# Shaping a minibinder against a DUF3558 protein

The target is a DUF3558 domain-containing protein from Streptomyces hoynatensis, possibly a single domain of it.

Target sequence: MNRSERSGALALALAALLLGCGGPSGREYALPRNFCGVDLPQEDFESLFPAGSKLLIQPSFDDSSAWAGSRYCRIAVDGDDVIRADANGVDSFEGAIVHSDLSVEMDEAEPVEGEFDAFVWPHVAMATAPCHLDSGAGFNTIETLTLALTADSPGDDDESVRVLSELIQPFMAATVEMTACQEGDRQS

Starting 68-residue minibinder: MSLREMFEELAEELAEEMNAELEEVKILEGRGLLVVKMVFELNEDEIMIIVAEITEEGPKINFFPRPR

The site on the target includes a helix bearing Glu94, Gly95, Val98 and His99, flanked by Asp101 and by a loop running from Gly89 to Ser92. The binder faces it with four strands. All structures and binding effects described here are computed rather than measured. Each mutant is built from, and compared with, the best binder so far, called the reference.

## The target helix and its flanking loops

The first mutant has histidine in place of Lys26, asparagine in place of Arg31 and phenylalanine in place of Val35. On the target, Lys26 touches Val98 and pairs with Asp101, while Val35 rests against Glu94, Gly95 and Val98. Arg31 has no steady partner. When it comes to these swaps, predicted binding gets far worse, and no reliable arrangement of the complex emerges. A crowded helix or a lost salt bridge could be responsible.

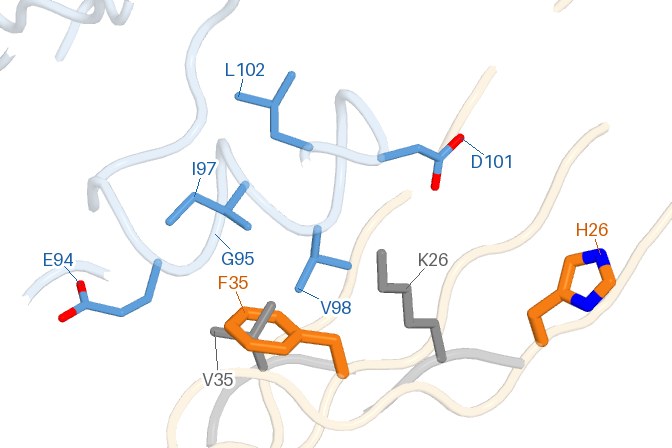
Phe35 and His26 (orange) replace the old binder side chains (gray) near target Gly95, Val98 and Asp101 (blue). Throughout, dashed lines are the polar contacts of just the one model drawn; a bond that most other predictions lack is treated as absent in the text.

Next comes lysine in place of Asn62, which only grazes target Gly89, Val90, Asn140 and Ile142. By the model's reckoning, this mutant is a stronger binder, and it becomes the reference. Lys62 forms a salt bridge with target Asp91, lies against Asn140 and takes over the hydrogen bond from binder Lys60 to the Gly89 backbone. Its reach and positive charge probably suit this acidic loop.

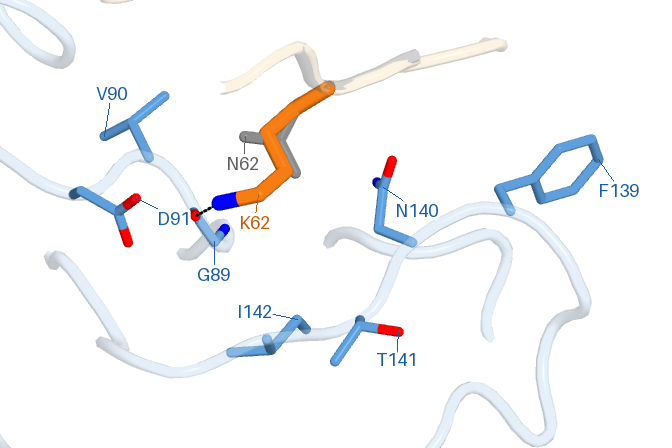
Lysine in place of Asn62, beside target Gly89, Asp91 and Asn140.

Another mutant puts glutamate in place of Lys37, arginine in place of Glu53 and glutamine in place of Phe63. Lys37 pairs with target Asp101, and all three make hydrogen bonds to the target: Lys37 to Val98 and His99, Glu53 to Asp91 and Ser92, and the Phe63 backbone to Asn140. Relative to the reference, the swaps make the predicted interaction far weaker. The binder cannot be placed with confidence, plausibly because the charge reversals disrupt these polar contacts.

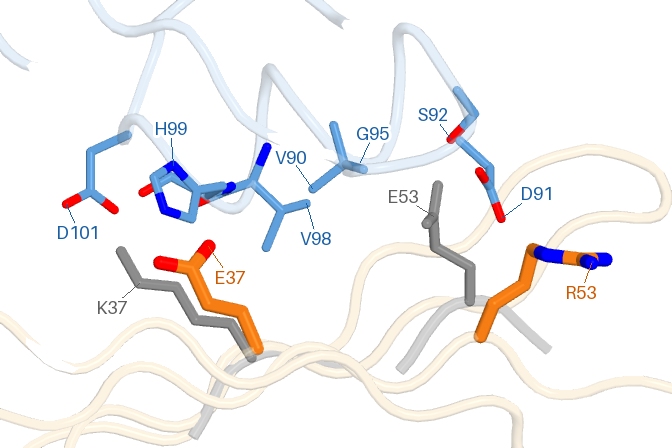
Binder swaps to Arg53 and Glu37, overlaid on the reference pose near target Asp91, Ser92 and Asp101.

Now consider valine in place of Phe40, isoleucine in place of Val51 and arginine in place of Pro67. Only Val51 steadily touches the target, at His99. Carrying these swaps, the modelled complex appears more stable, and all three are kept. Ile51 reaches both Val90 and His99 of the target. Binder Ile49 also meets His99, and Lys62 settles against target Gly89 and Ile142. Isoleucine's extra carbon may fill a gap, although its effect is not isolated.

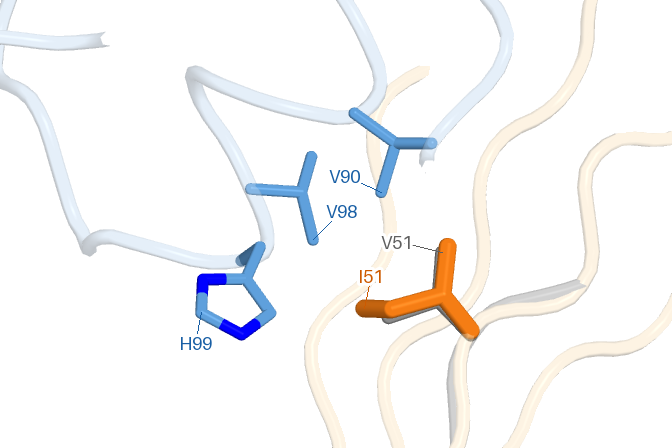
Isoleucine in place of Val51, with target Val90, Val98 and His99.

The following mutant has leucine in place of Glu24, glutamine in place of Leu33, alanine in place of Glu53 and tyrosine in place of Phe64. On the target, Glu24 sits near the like-charged Asp101, Leu33 touches Glu94, Glu53 bonds to Asp91 and Ser92, and Phe64 covers Asn88 through Val90, plus His99. The computed effect is a far looser hold. The binder shifts: Leu24 meets target Val98 and Tyr64 retains Val90 and His99, but Gln33 and Ala53 lack steady partners. Losing the Glu53 hydrogen bonds may contribute.

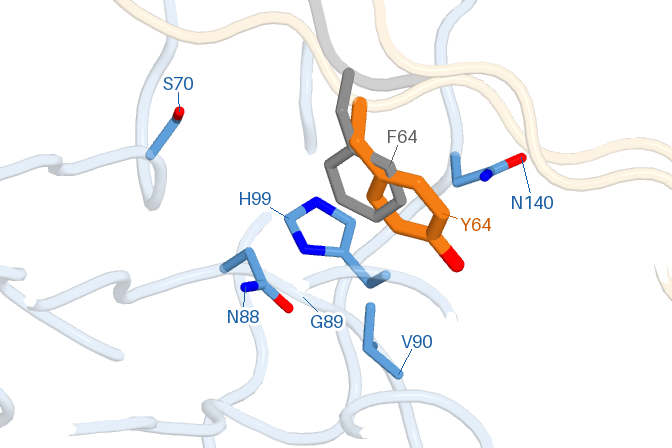
Tyrosine in place of Phe64, near target Asn88, Val90 and His99.

## The rim around target Glu94

Take glycine in place of Ala11, leucine in place of Met18, threonine in place of Gly30 and asparagine in place of Gly32. The first two lie in the binder's helix and the others in a loop, all without steady target contact. According to the prediction, this mutant binds better, and it becomes the reference. Thr30 just brushes target Glu94, so the contacts do not explain the gain.

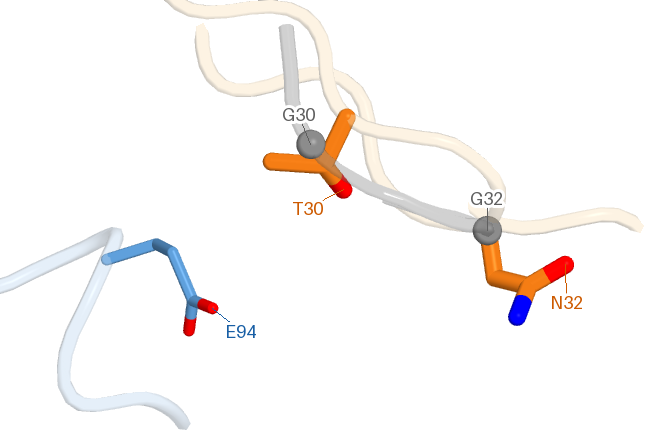
Binder swaps to Thr30 and Asn32, with target Glu94.

A single swap places methionine in place of Leu28, which leans on target Glu94 and Val98. With this swap, predicted binding stays about where it was, and the reference stands. Met28 keeps both partners and adds target Ile97, suggesting that extra contact here is worth little.

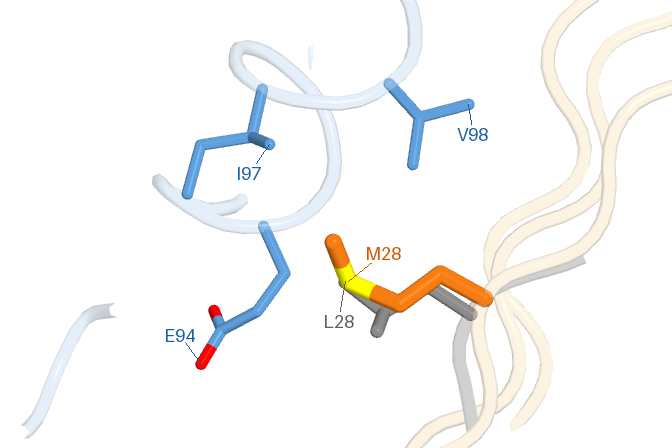
Methionine in place of Leu28, beside target Glu94, Ile97 and Val98.

## Across the binder's strands

The next mutant combines aspartate in place of Glu24, valine in place of Ile51 and arginine in place of Lys62. On the target, Glu24 neighbours Asp101, Ile51 touches Val90 and His99, and Lys62 engages Gly89, Asp91, Asn140 and Ile142. The model reckons this a weaker binder. Asp24 and Val51 keep the same neighbours. Arg62 retains the salt bridge and adds a hydrogen bond to target Thr141 but leaves Ile142, while binder Ile49 loses target His99. Poorer packing may outweigh the added bond.

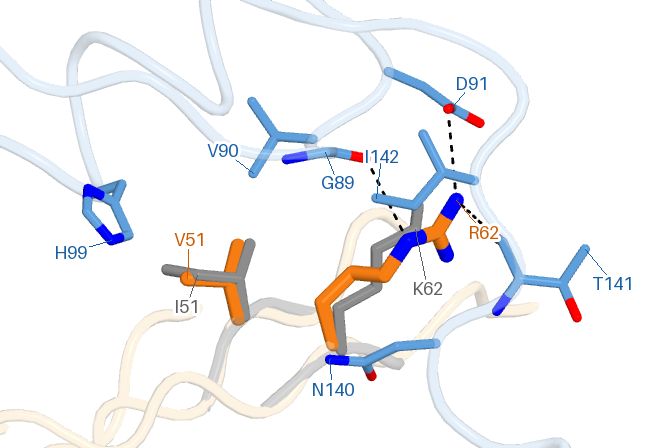
Binder swaps to Arg62 and Val51, near target Asp91, His99 and Thr141.

Histidine in place of Leu28 alters the side chain lying on target Glu94 and Val98. Relative to the reference, it leaves the predicted interaction about as strong, and it is not kept. His28 touches only Val98, which binder Lys26 no longer does. The position seems fairly tolerant.

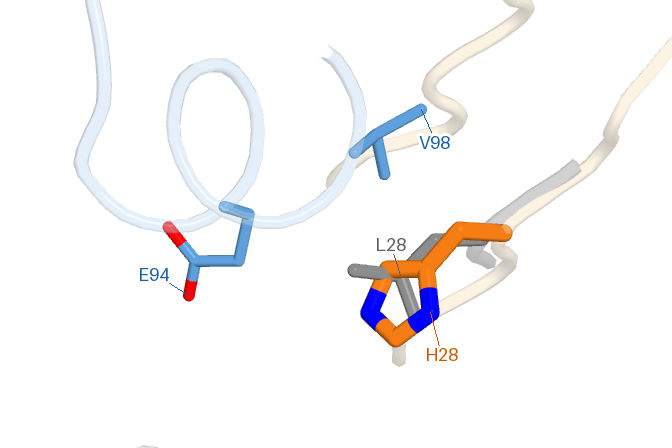
Histidine in place of Leu28, with target Glu94 and Val98.

Consider lysine in place of Glu24, tyrosine in place of Lys26 and methionine in place of Pro65. On the target, Glu24 lies near Asp101, Lys26 contacts Asp101 and Val98, and Pro65 rests on Trp67. With these swaps, the modelled complex appears far less stable. Lys24 now pairs with Asp101, while Tyr26 keeps only Val98 and Met65 keeps Trp67. Binder Ile49 loses target His99. The relocated salt bridge may be a poor substitute, or proline's rigidity may matter.

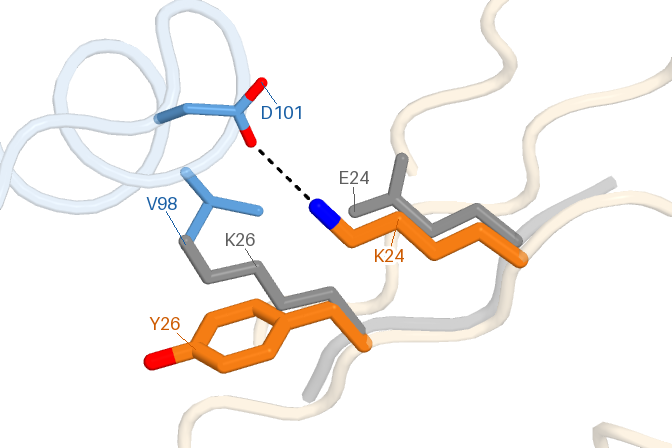
Binder swaps to Tyr26 and Lys24, near target Val98 and Asp101.

Isoleucine in place of Lys62 changes only the residue spanning target Gly89, Asp91, Asn140 and Ile142. According to the prediction, this mutant binds worse. Ile62 retains just Asn140, binder Lys60 resumes bonding to Gly89, and binder Ile49 leaves target His99. The result suggests that a hydrophobic side chain cannot replace lysine's long, charged arm.

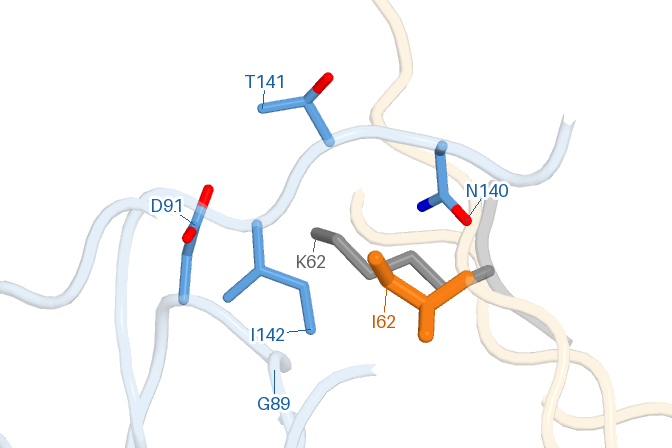
Isoleucine in place of Lys62, near target Gly89, Asp91 and Asn140.

Another mutant has arginine in place of Thr30, lysine in place of Val35, leucine in place of Ile51 and threonine in place of Lys62. On the target, Thr30 grazes Glu94, Val35 sits against the helix, Ile51 touches Val90 and His99, and Lys62 pairs with Asp91. The predicted result is a much looser hold. The binder shifts, and Arg30 pairs with target Glu105. However, Lys35 loses target Gly95, Leu51 loses Val90 and Thr62 keeps only Asn140. The new salt bridge apparently cannot offset these central losses.

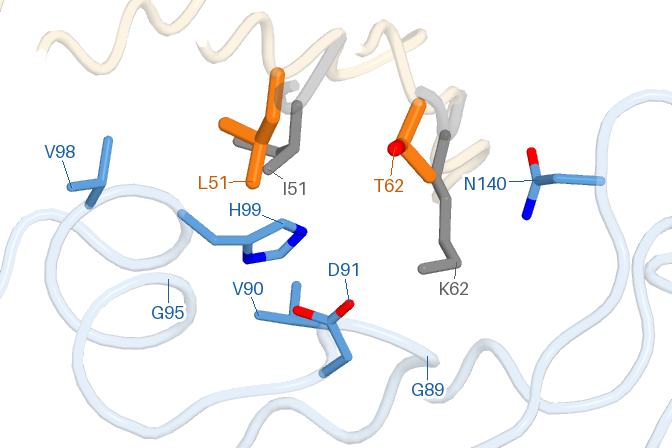
Binder swaps to Thr62 and Leu51, near target Val90, Asp91 and His99.

## The binder's helix and the central contacts

Glutamine in place of Arg4 changes a binder helix residue with no steady target partner. Here predicted binding stays about the same, and Arg4 is retained. Gln4 likewise makes no lasting contact, which probably explains the indifference.

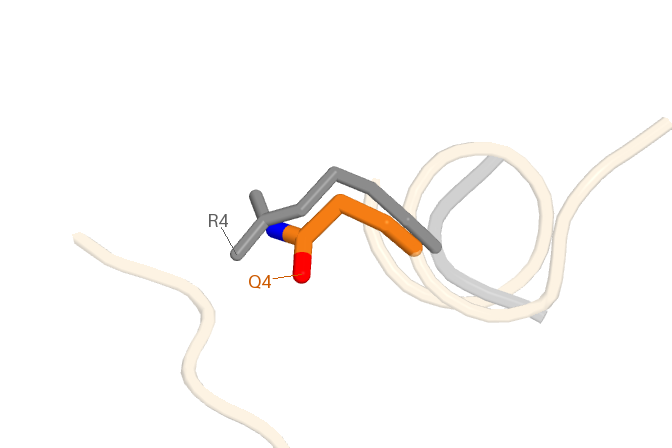
Glutamine in place of binder Arg4, with no target residue close enough to draw.

Next are tyrosine in place of Val35, valine in place of Ile51 and tyrosine in place of Pro65. On the target, Val35 touches Glu94, Gly95 and Val98, Ile51 touches Val90 and His99, and Pro65 touches Trp67. By the model's reckoning, this is a far weaker binder, with no dependable bound position. Every larger residue tried at binder position 35 accompanies a large predicted loss, suggesting limited room, though none is tested alone.

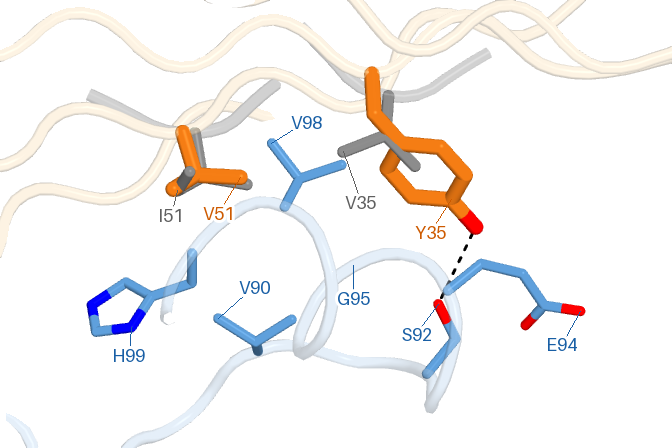
Binder swaps to Tyr35 and Val51, near target Gly95, Val98 and His99.

A further mutant has threonine in place of Ser2, valine in place of Ile50 and serine in place of Lys62. Only Lys62 has steady target contacts, including Gly89 and Asp91. Relative to the reference, the computed interaction is weaker. Ser62 merely skims target Gly89 and Asn140, binder Lys60 bonds to Gly89 again, and binder Ile49 loses target His99. The missing lysine is the likeliest cause.

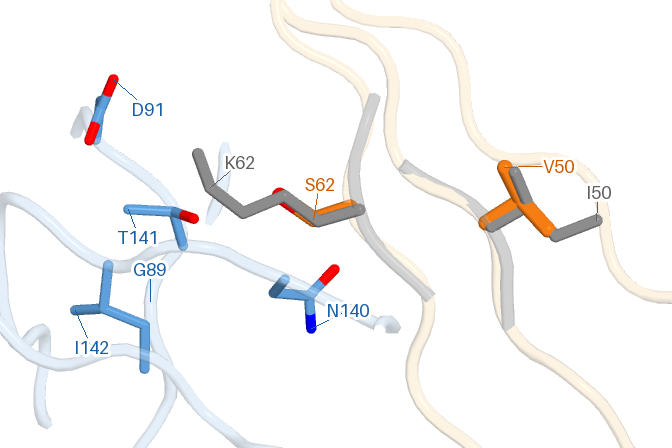
Binder swaps to Ser62 and Val50, with target Gly89, Asp91 and Asn140.

## The whole interface

The best design carries Gly11, Leu18, Thr30, Asn32, Val40, Ile51, Lys62 and Arg67. It is predicted to bind far better than the starting design, with a confidently modelled interface.

Final sequence: MSLREMFEELGEELAEELNAELEEVKILETRNLLVVKMVVELNEDEIMIIIAEITEEGPKIKFFPRRR

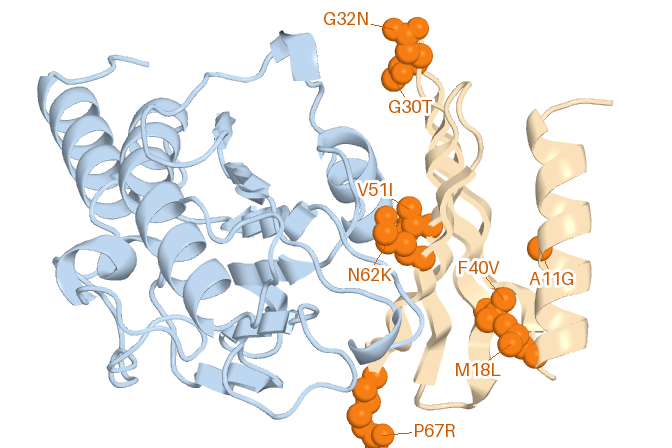
The final complex, with the target pale blue, the binder pale orange and the changed side chains as orange spheres.

The predictions favor a hydrophobic centre bordered by polar contacts. In the centre, compact Val35 fits over target Gly95, while binder Ile49, Ile51 and Phe64 together cover target Val90 and His99. Around them, binder Lys26 and Lys37 pair with target Asp101, Lys60 and Lys62 with Asp91, and Arg66 with Asp86. Binder Glu53 bonds to the target loop despite the nearby negative charge, and Pro65 rests on target Trp67.

Lysine at binder position 62 has the clearest support, since most other preferences rest on combined swaps. Positions 4 and 28 tolerate the substitutions tried. The predictions argue against adding bulk at 35, reversing charges at 37 and 53, or giving up the lysines at 26 and 62.